Tracing side-chain changes in a minibinder against a Bacillales PLD domain protein

The surface that the binder covered was a patch of strands and neighbouring loops, where exposed hydrophobic side chains lay among histidines and charged groups. It belongs to a PLD phosphodiesterase domain-containing protein from Bacillales, and the binder was a helical miniprotein of 87 residues. All structures and binding outcomes described here were computed, and none was measured.

Target sequence: MKTLIVDRTEVIVGSLNMAVVHLHQKDIGIIVREELGHILLIDTKDCSEMFIMSSLFKHVSDTNDVLFLQRESPSHADLFIFNGAINPLNKKIIKEIKLALKNIKSKKFELKLINNHDESIWDKWENWKYEEQLRIQSDHYLAILNASKLGFELLTHQCAYLASSYSGHAHFDWNSTSTSIELIIRNIARNT

Starting binder sequence: SKISREKLEELKEKAEELIDMIENGGDKDEIKAKFIQLYKEIKKESQLEKFSEKFEELLNENGGNLNMEDAFVALRGLLRAIKKMLQ

Backbone model:
């Protein structure tokens, strides 16, 4: 069984008590960008990094931890990933989390990695009438990916599919509302 | 300088066609030709300037060999902008 060693920190902001898993985008081979005011673009370098993304989404689904994927360049966006029904974060709370992480000692945590995908999740989605399973907001500097447990199961499956197939991208236009932009996730190894 | 609803619907259909061609593994030369045609149309519209700038960048990269995945992202962005303007 393969694992990824990550920093995990208990953070309290007001009445919210949450565990934050903190990673640098460079260390896991991803780039997060807001594109054209309408797209949140997540590029993974290769299939192994796409499985890491799948595993991160599954981790949120299983634990309700908040993920912070820190940018390495001012031209990229920080990415916060959470279930908003449980951890209702906003930009103010996110700023306080980032400050707290500078001052609180993290613990090393072994995050379990996925190495396959399961097609059965699509049956669950075929019966949904509502678009509230995934909500994306971003400016140039900060991206927010807020999803339900089912939304994270879908994201887990799509990333595992991309990692294990010849498909180069997935897009999530069913989440498009007046307050949510489109998510596109790409496997750059397939971009030839 | 405001884009008519009729023009927005026309651009929407052209963007949707290109997206479908890319997703279905269509002929790359035909996709590039239609992408150039769409670029020239959106360049006439000041409200779509950031999209025409992105299209121009993509057409000039890789020695003129249009990257289909990058074109797809730009087309999705354009389509979403058009749909928002139509509401």
């Amino acid at each position: 069984m393969k694992t990824l060693i990550v920093d995990r920190t208990e953070v309290i902001v007001g009445s919210l008590n949450m565990a934050v898993v903190h990673l640098h985008q460079k260390d896991i081979g991803i780039i997060v960008r807001e594109e054209l005011g309408h797209i949140l673009l997540i590029d993974t370098k290769d299939c192994s990094e796409m499985f890491i993304m799948s595993s991160l989404f599954k981790h949120v689904s299983d634990t309700n931890d908040v993920l912070f994927l820190q940018r390495e360049s001012p031209s990229h966006a920080d990415l916060f990933i959470f279930n908003g029904a449980i951890n209702p974060l906003n930009k103010k709370i996110i700023k306080e989390i980032k400050l707290a992480l500078k001052n609180i000692k993290s613990k090393k945590f072994e995050l379990k990695l996925i190495n396959n995908h399961d097609e059965s999740i699509w049956d669950k989605w075929e019966n949904w009438k509502y678009e509230e399973q995934l909500r994306i907001q971003s400016d140039h500097y900060l991206a927010i990916l807020n999803a339900s447990k089912l939304g994270f199961e879908l994201l887990t499956h799509q990333c595992a599919y991309l990692a294990s197939s010849y498909s180069g991208h997935a897009h999530f236009d069913w989440n498009s509302t007046s307050t949510s932009i489109e998510l596109i996730i790409r496997n750059i190894a397939r971009n030839t | 300088s405001k884009i008519s609803r009729e023009k927005l619907e026309e651009l929407k259909e052209k963007a949707e066609e290109l997206i479908d061609m890319i997703e279905n593994g269509g002929d790359k030369d035909e996709i590039k030709a239609k992408f150039i045609q769409l670029y020239k149309e959106i360049k006439k519209e000041s409200q779509l300037e950031k999209f025409s700038e992105k299209f121009e960048e993509l057409l000039n990269e890789n020695g003129g060999n249009l990257n289909m995945e990058d074109a797809f992202v730009a087309l999705r962005g354009l389509l979403r902008a058009i749909k928002k303007m139509l509401q």

In the starting model, the binder's third helix met the target around Glu35, Leu36 and His38. Its fourth helix ran across target residues including His169, His171, Asp173, Glu182, Ile184 and Arg186, and its first helix reached His171. Every change below was made in the binder, and each variant was compared with the running best, initially the starting design.

Swapped into the running best, F72M+R80F was predicted to impair binding severely. Both positions lie on the fourth helix. Phe72 had rested against the target's His169 and His171, while Arg80 had touched His38, Ile181 and Glu182 and hydrogen bonded to Ser176 and the Ser180 backbone. Methionine lacks a flat ring, and phenylalanine cannot make arginine's hydrogen bonds, so either change could have hurt. The variant could not be placed reliably on the target and was dropped.

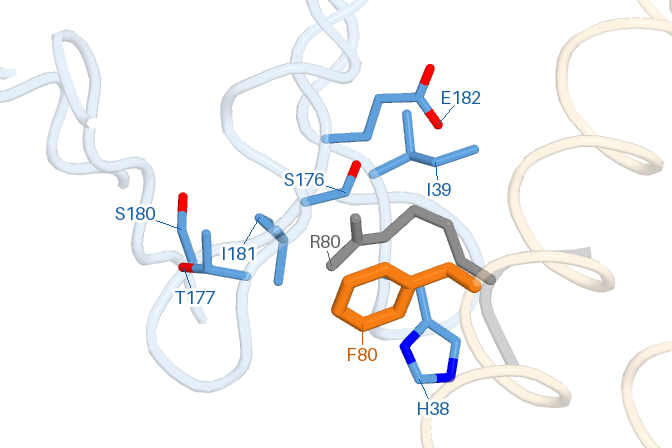
R80F near the target's His38, Ser176, Ser180 and Glu182, with the old side chain in gray, the new one in orange and target residues in blue. These views use one predicted model apiece and draw its polar contacts as dashes; the text counts only contacts that most of the models share.

The consequence of F72I for complex formation was a predicted loss. Isoleucine kept the contact with the target's His169 but gave up His171, which the binder's Arg76 now touched. Binder Val73 also lost target Ile184, and binder Arg80 lost Glu182. A short, branched side chain probably could not span both histidines as the ring had, and Phe72 stayed.

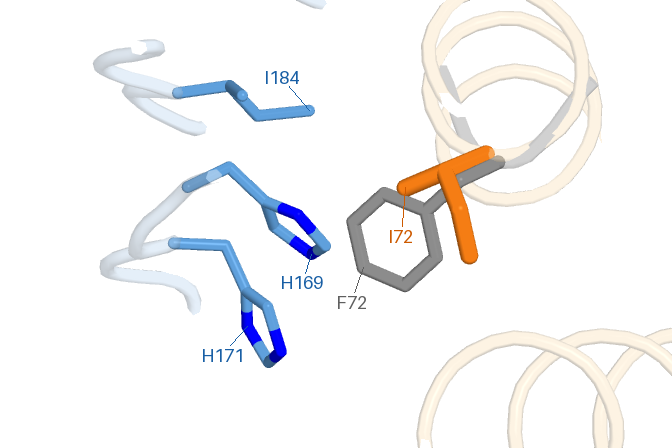
F72I beside the target's His169, His171 and Ile184.

With E69D+A81N, predicted binding was essentially unaffected. On the fourth helix, the shorter Asp69 gave up glutamate's hydrogen bond to the target's His169 and its contact with Asn191, but kept a backbone hydrogen bond to Arg186 and settled against that residue. Asn81 preserved alanine's contact with target His38 and added a hydrogen bond. The gains and losses may have cancelled, or may all have mattered little. Neither change was kept.

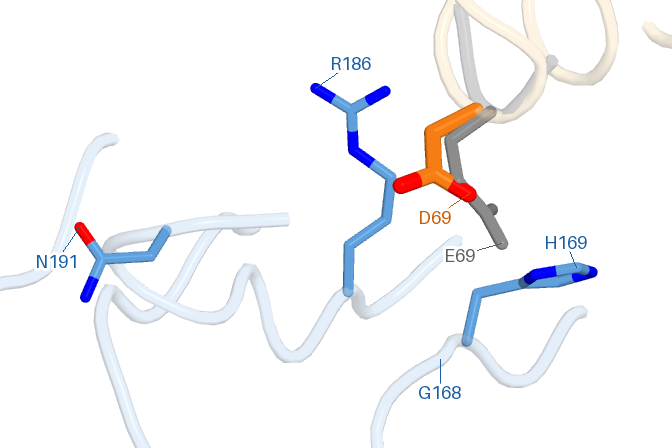
E69D among the target's His169, Arg186 and Asn191.

Introduced into the running best, E23D+S46P made no clear difference to predicted binding. Glu23, on the first helix, had hydrogen bonded to the target's His171, whereas aspartate only grazed His169 and His171. Position 46 lies in a binder loop and had no lasting contact with the target as serine or proline. The lost hydrogen bond therefore seemed dispensable, and the starting design remained the running best.

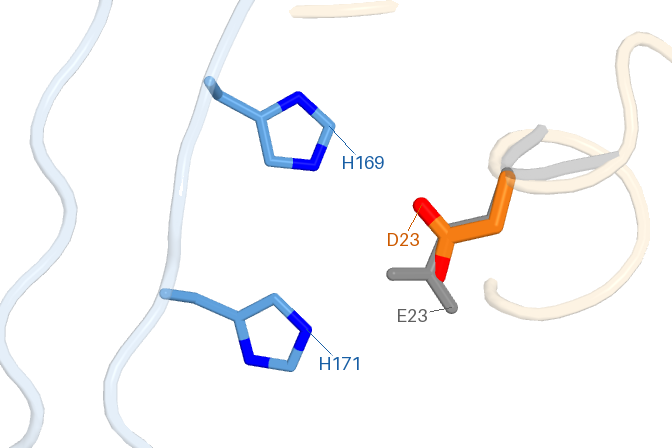
E23D near the target's His169 and His171.

For K50F+D70Q, the computed consequence was a large loss. Lys50, on the third helix, had lain against the target's Leu36 and hydrogen bonded to its backbone. Asp70, on the fourth, had formed a salt bridge with target Arg186. Phenylalanine cannot supply that hydrogen bond, and neutral glutamine cannot form a salt bridge. No dependable bound arrangement emerged to show which mattered more, and both changes were discarded.

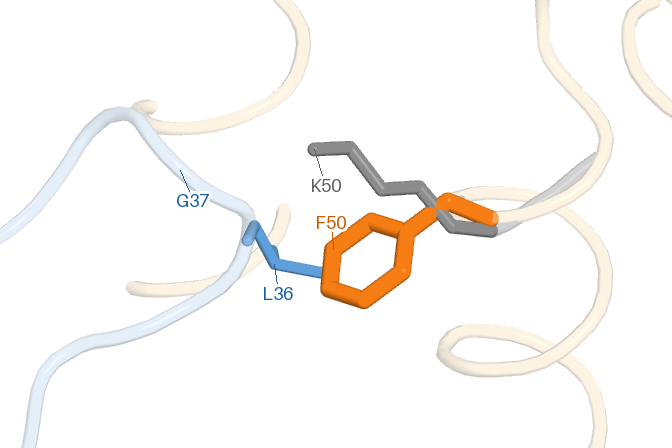
K50F beside the target's Leu36 and Gly37, with the variant superimposed on the earlier design's pose.

On the matter of F72L, predicted binding suffered. Like isoleucine, leucine touched the target's His169 but not His171. Again binder Arg76 picked up His171, and binder Val73 lost target Ile184. Two aliphatic side chains giving such similar results suggested that hydrophobicity alone was insufficient here, and that the reach and flat face of phenylalanine suited the histidines. Phe72 was retained.

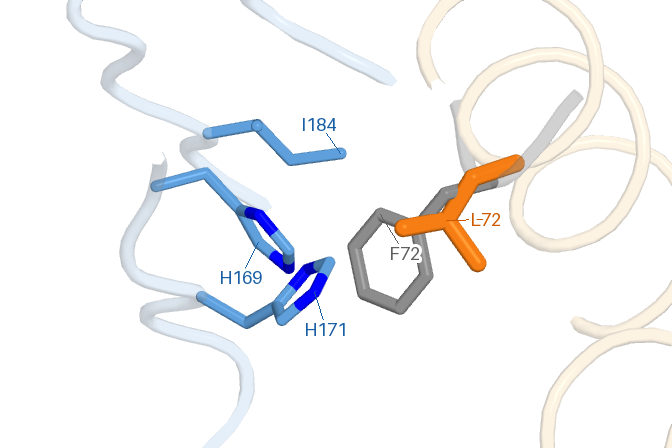
F72L beside the target's His169, His171 and Ile184.

The G77Y+K84E pair was predicted to weaken binding greatly. On the fourth helix, Gly77 had only brushed the target's Leu36, His38 and Ile39, and Lys84 had skimmed His38. Light contact need not mean ample room, since a glycine may sit where the backbone comes close to the target. Tyrosine may have crowded that space, although the charge reversal at 84 could also have contributed. The model found no convincing placement, and the variant was set aside.

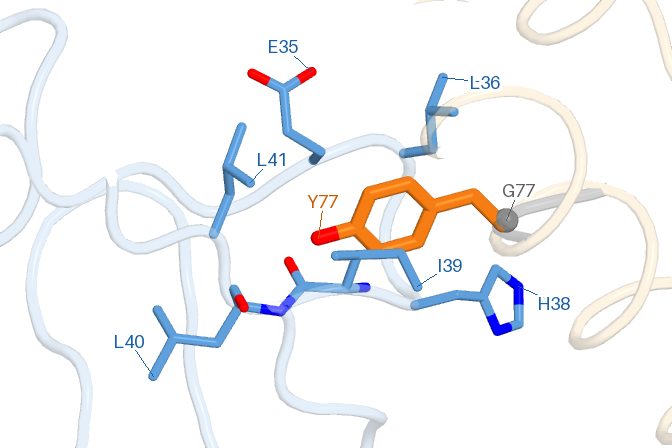
G77Y near the target's Leu36, His38 and Ile39, with the variant overlaid on the earlier design's pose.

The modelled effect of F51N+A74V on complex formation was a large loss. Phe51, on the third helix, had covered the target's Leu36 and His38, while Ala74, on the fourth, had been at the fringe of Leu36. A small polar asparagine is a poor substitute for a ring against leucine, and valine adds bulk while favoring a helix less than alanine does. With no trustworthy complex to inspect, both explanations remained possible. Neither change was carried forward.

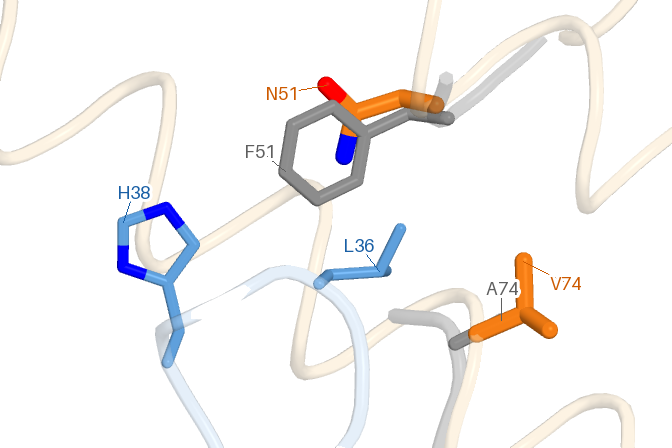
F51N+A74V near the target's Leu36 and His38.

With G77A, predicted binding improved. Where glycine had made only glancing contacts, alanine's methyl group sat firmly against the target's Leu36. It probably filled a small hydrophobic gap, and alanine also tends to stabilize a helix relative to glycine. Because the change came alone, the gain could be assigned to it, and this variant became the running best.

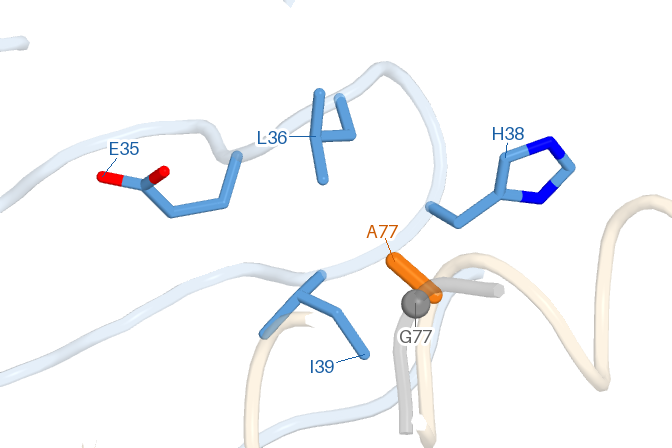
G77A among the target's Glu35, Leu36, His38 and Ile39.

Placed in that new running best, R80L+A81V was predicted to impair binding sharply. Leu80 touched the target's His38, Ser176 and Glu182, but lacked arginine's contact with Ile181 and its hydrogen bond to the Ser180 backbone. Val81 still met His38, while the binder's Phe51 lost it. Leucine may have suited this polar stretch poorly, or valine may have disturbed the fit around His38. The pair was rejected.

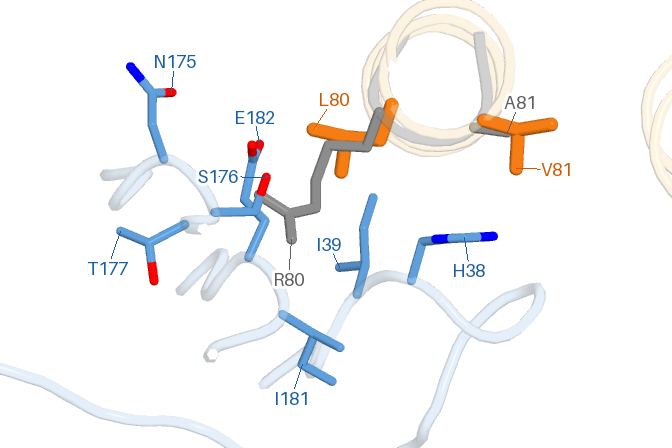
R80L+A81V near the target's His38, Ser176, Ile181 and Glu182.

For A77I+A81G, the predicted result was a large loss. Ile77 reached the target's Glu35 and Ile39 as well as Leu36, whereas Gly81 nearly lost touch with His38. Binder Glu69 and Arg80 gained contacts, but Lys50 lost its hydrogen bond to the target's Leu36 backbone, Lys54 left Leu36, and Val73 left Glu35. Isoleucine may have wedged the binder out of position, and glycine may have loosened the helix. Both alanines stayed.

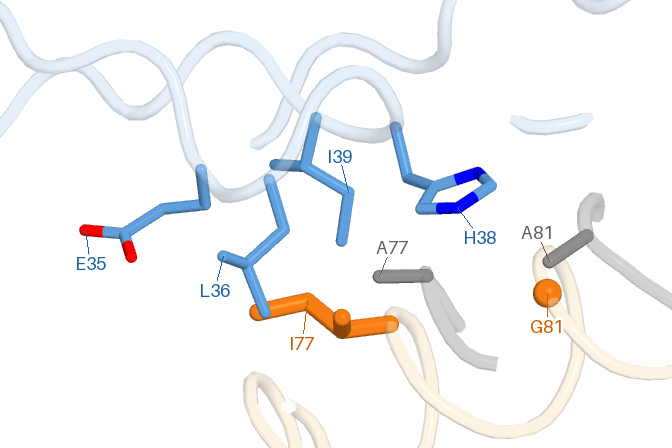
A77I+A81G near the target's Glu35, Leu36, His38 and Ile39.

On the matter of E23D+L78V, predicted binding improved. In the model of the running best, Glu23 now lay close to the target's Asp173, bringing like charges together. The shorter aspartate only lightly met His169 and His171, and may have eased that repulsion. Position 78, on the fourth helix, made no consistent target contact before or after, but could have acted through the binder's own structure. Since E23D had earlier been neutral alongside S46P, the credit remained uncertain. Both changes entered the running best.

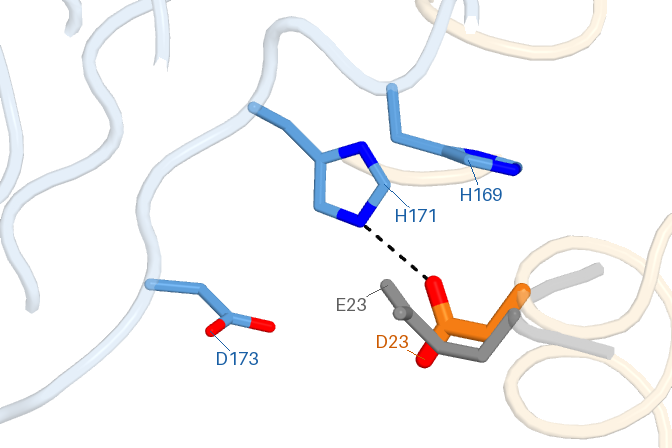
E23D near the target's His169, His171 and Asp173.

Swapped into the running best, E69A+K84R was predicted to strengthen binding. Ala69 kept the contact with the target's Asn191 and the hydrogen bond to Arg186, which came from the binder's backbone and needed no glutamate. Lys84 had only skimmed target His38, while the longer Arg84 lay against Ser178. That added reach may have helped, as may shedding an unneeded charge at 69. The two were carried forward together.

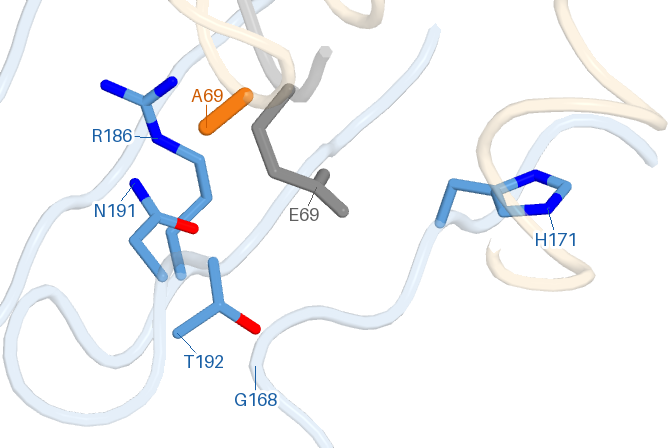
E69A near the target's Arg186, Asn191 and Thr192.

The consequence of R76Y was a large predicted loss. Arg76, on the fourth helix, had lain against the target's Ile184 and formed salt bridges with Asp173 and Glu182. Tyrosine touched Ile39, Glu182 and Ile184 but offered the acids no positive charge. Binder Arg80 took up a salt bridge with Glu182, while losing its hydrogen bond to His38 and its contact with Ile181. Binder Arg84 gained a hydrogen bond to the target's Ser180 backbone. These adjustments apparently could not replace the charge pairing, and Arg76 stayed.

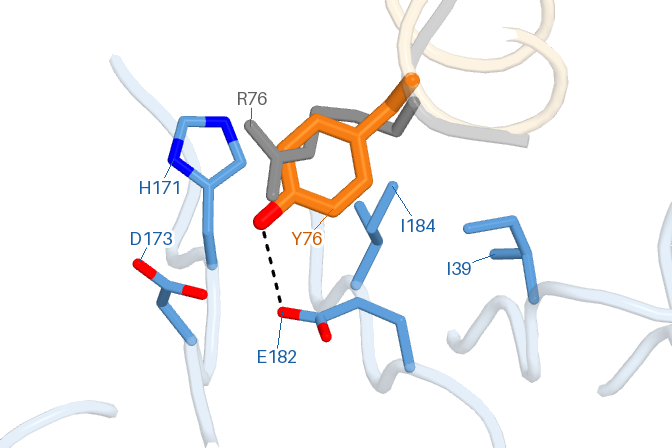
R76Y among the target's Ile39, Asp173, Glu182 and Ile184.

With K50N+K54V, predicted binding suffered. On the third helix, the shorter Asn50 lost lysine's hydrogen bond to the target's Leu36 backbone and hardly reached that residue. Val54 still lay against Leu36 but could not keep the salt bridge with Glu35. Lysine offers a hydrocarbon stem and a charged tip, and both probably served this site. Neither change was kept.

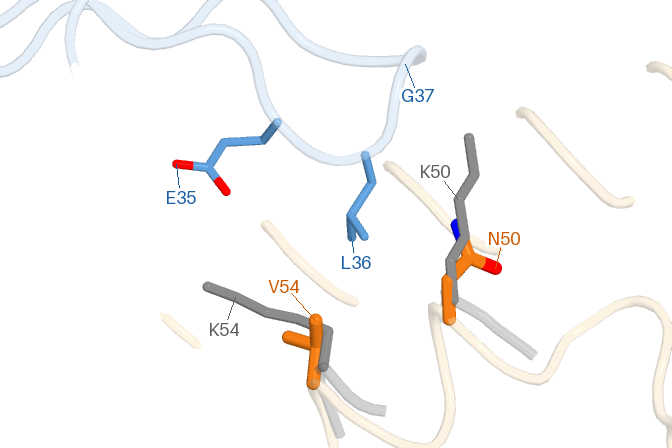
K50N+K54V near the target's Glu35, Leu36 and Gly37.

The best design overall carried E23D+E69A+G77A+L78V+K84R. It was predicted to bind far better than the starting design, and its interface was modelled with confidence.

Final binder sequence: SKISREKLEELKEKAEELIDMIDNGGDKDEIKAKFIQLYKEIKKESQLEKFSEKFEELLNENGGNLNMADAFVALRAVLRAIKRMLQ

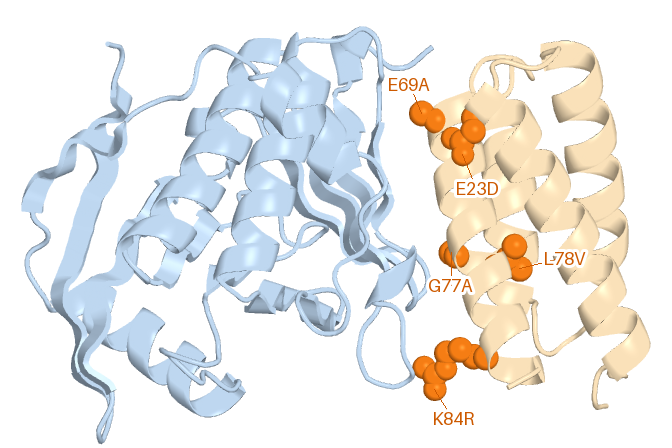
The whole final complex, with the target in pale blue, the binder in pale orange and side chains that differ from the start as orange spheres.

The predictions favored a binder whose fourth helix carried most of the interface. Changes made singly gave the firmest lessons: arginine at 76 for the target's Asp173 and Glu182, phenylalanine at 72 across His169 and His171, and alanine at 77 against Leu36. Paired changes supported, less directly, keeping binder Arg80 for the loop around Ser176 and Ser180, Asp70 for Arg186, and Lys50, Phe51 and Lys54 for the patch from Glu35 to His38. Shorter side chains at binder positions 23 and 69 and arginine at 84 accompanied predicted gains. The predictions argued against aliphatic replacements at 72 and loss of the charge at 76, and more tentatively against bulk at 77 or trading the charged side chains at 50, 54, 70 and 80 for neutral ones.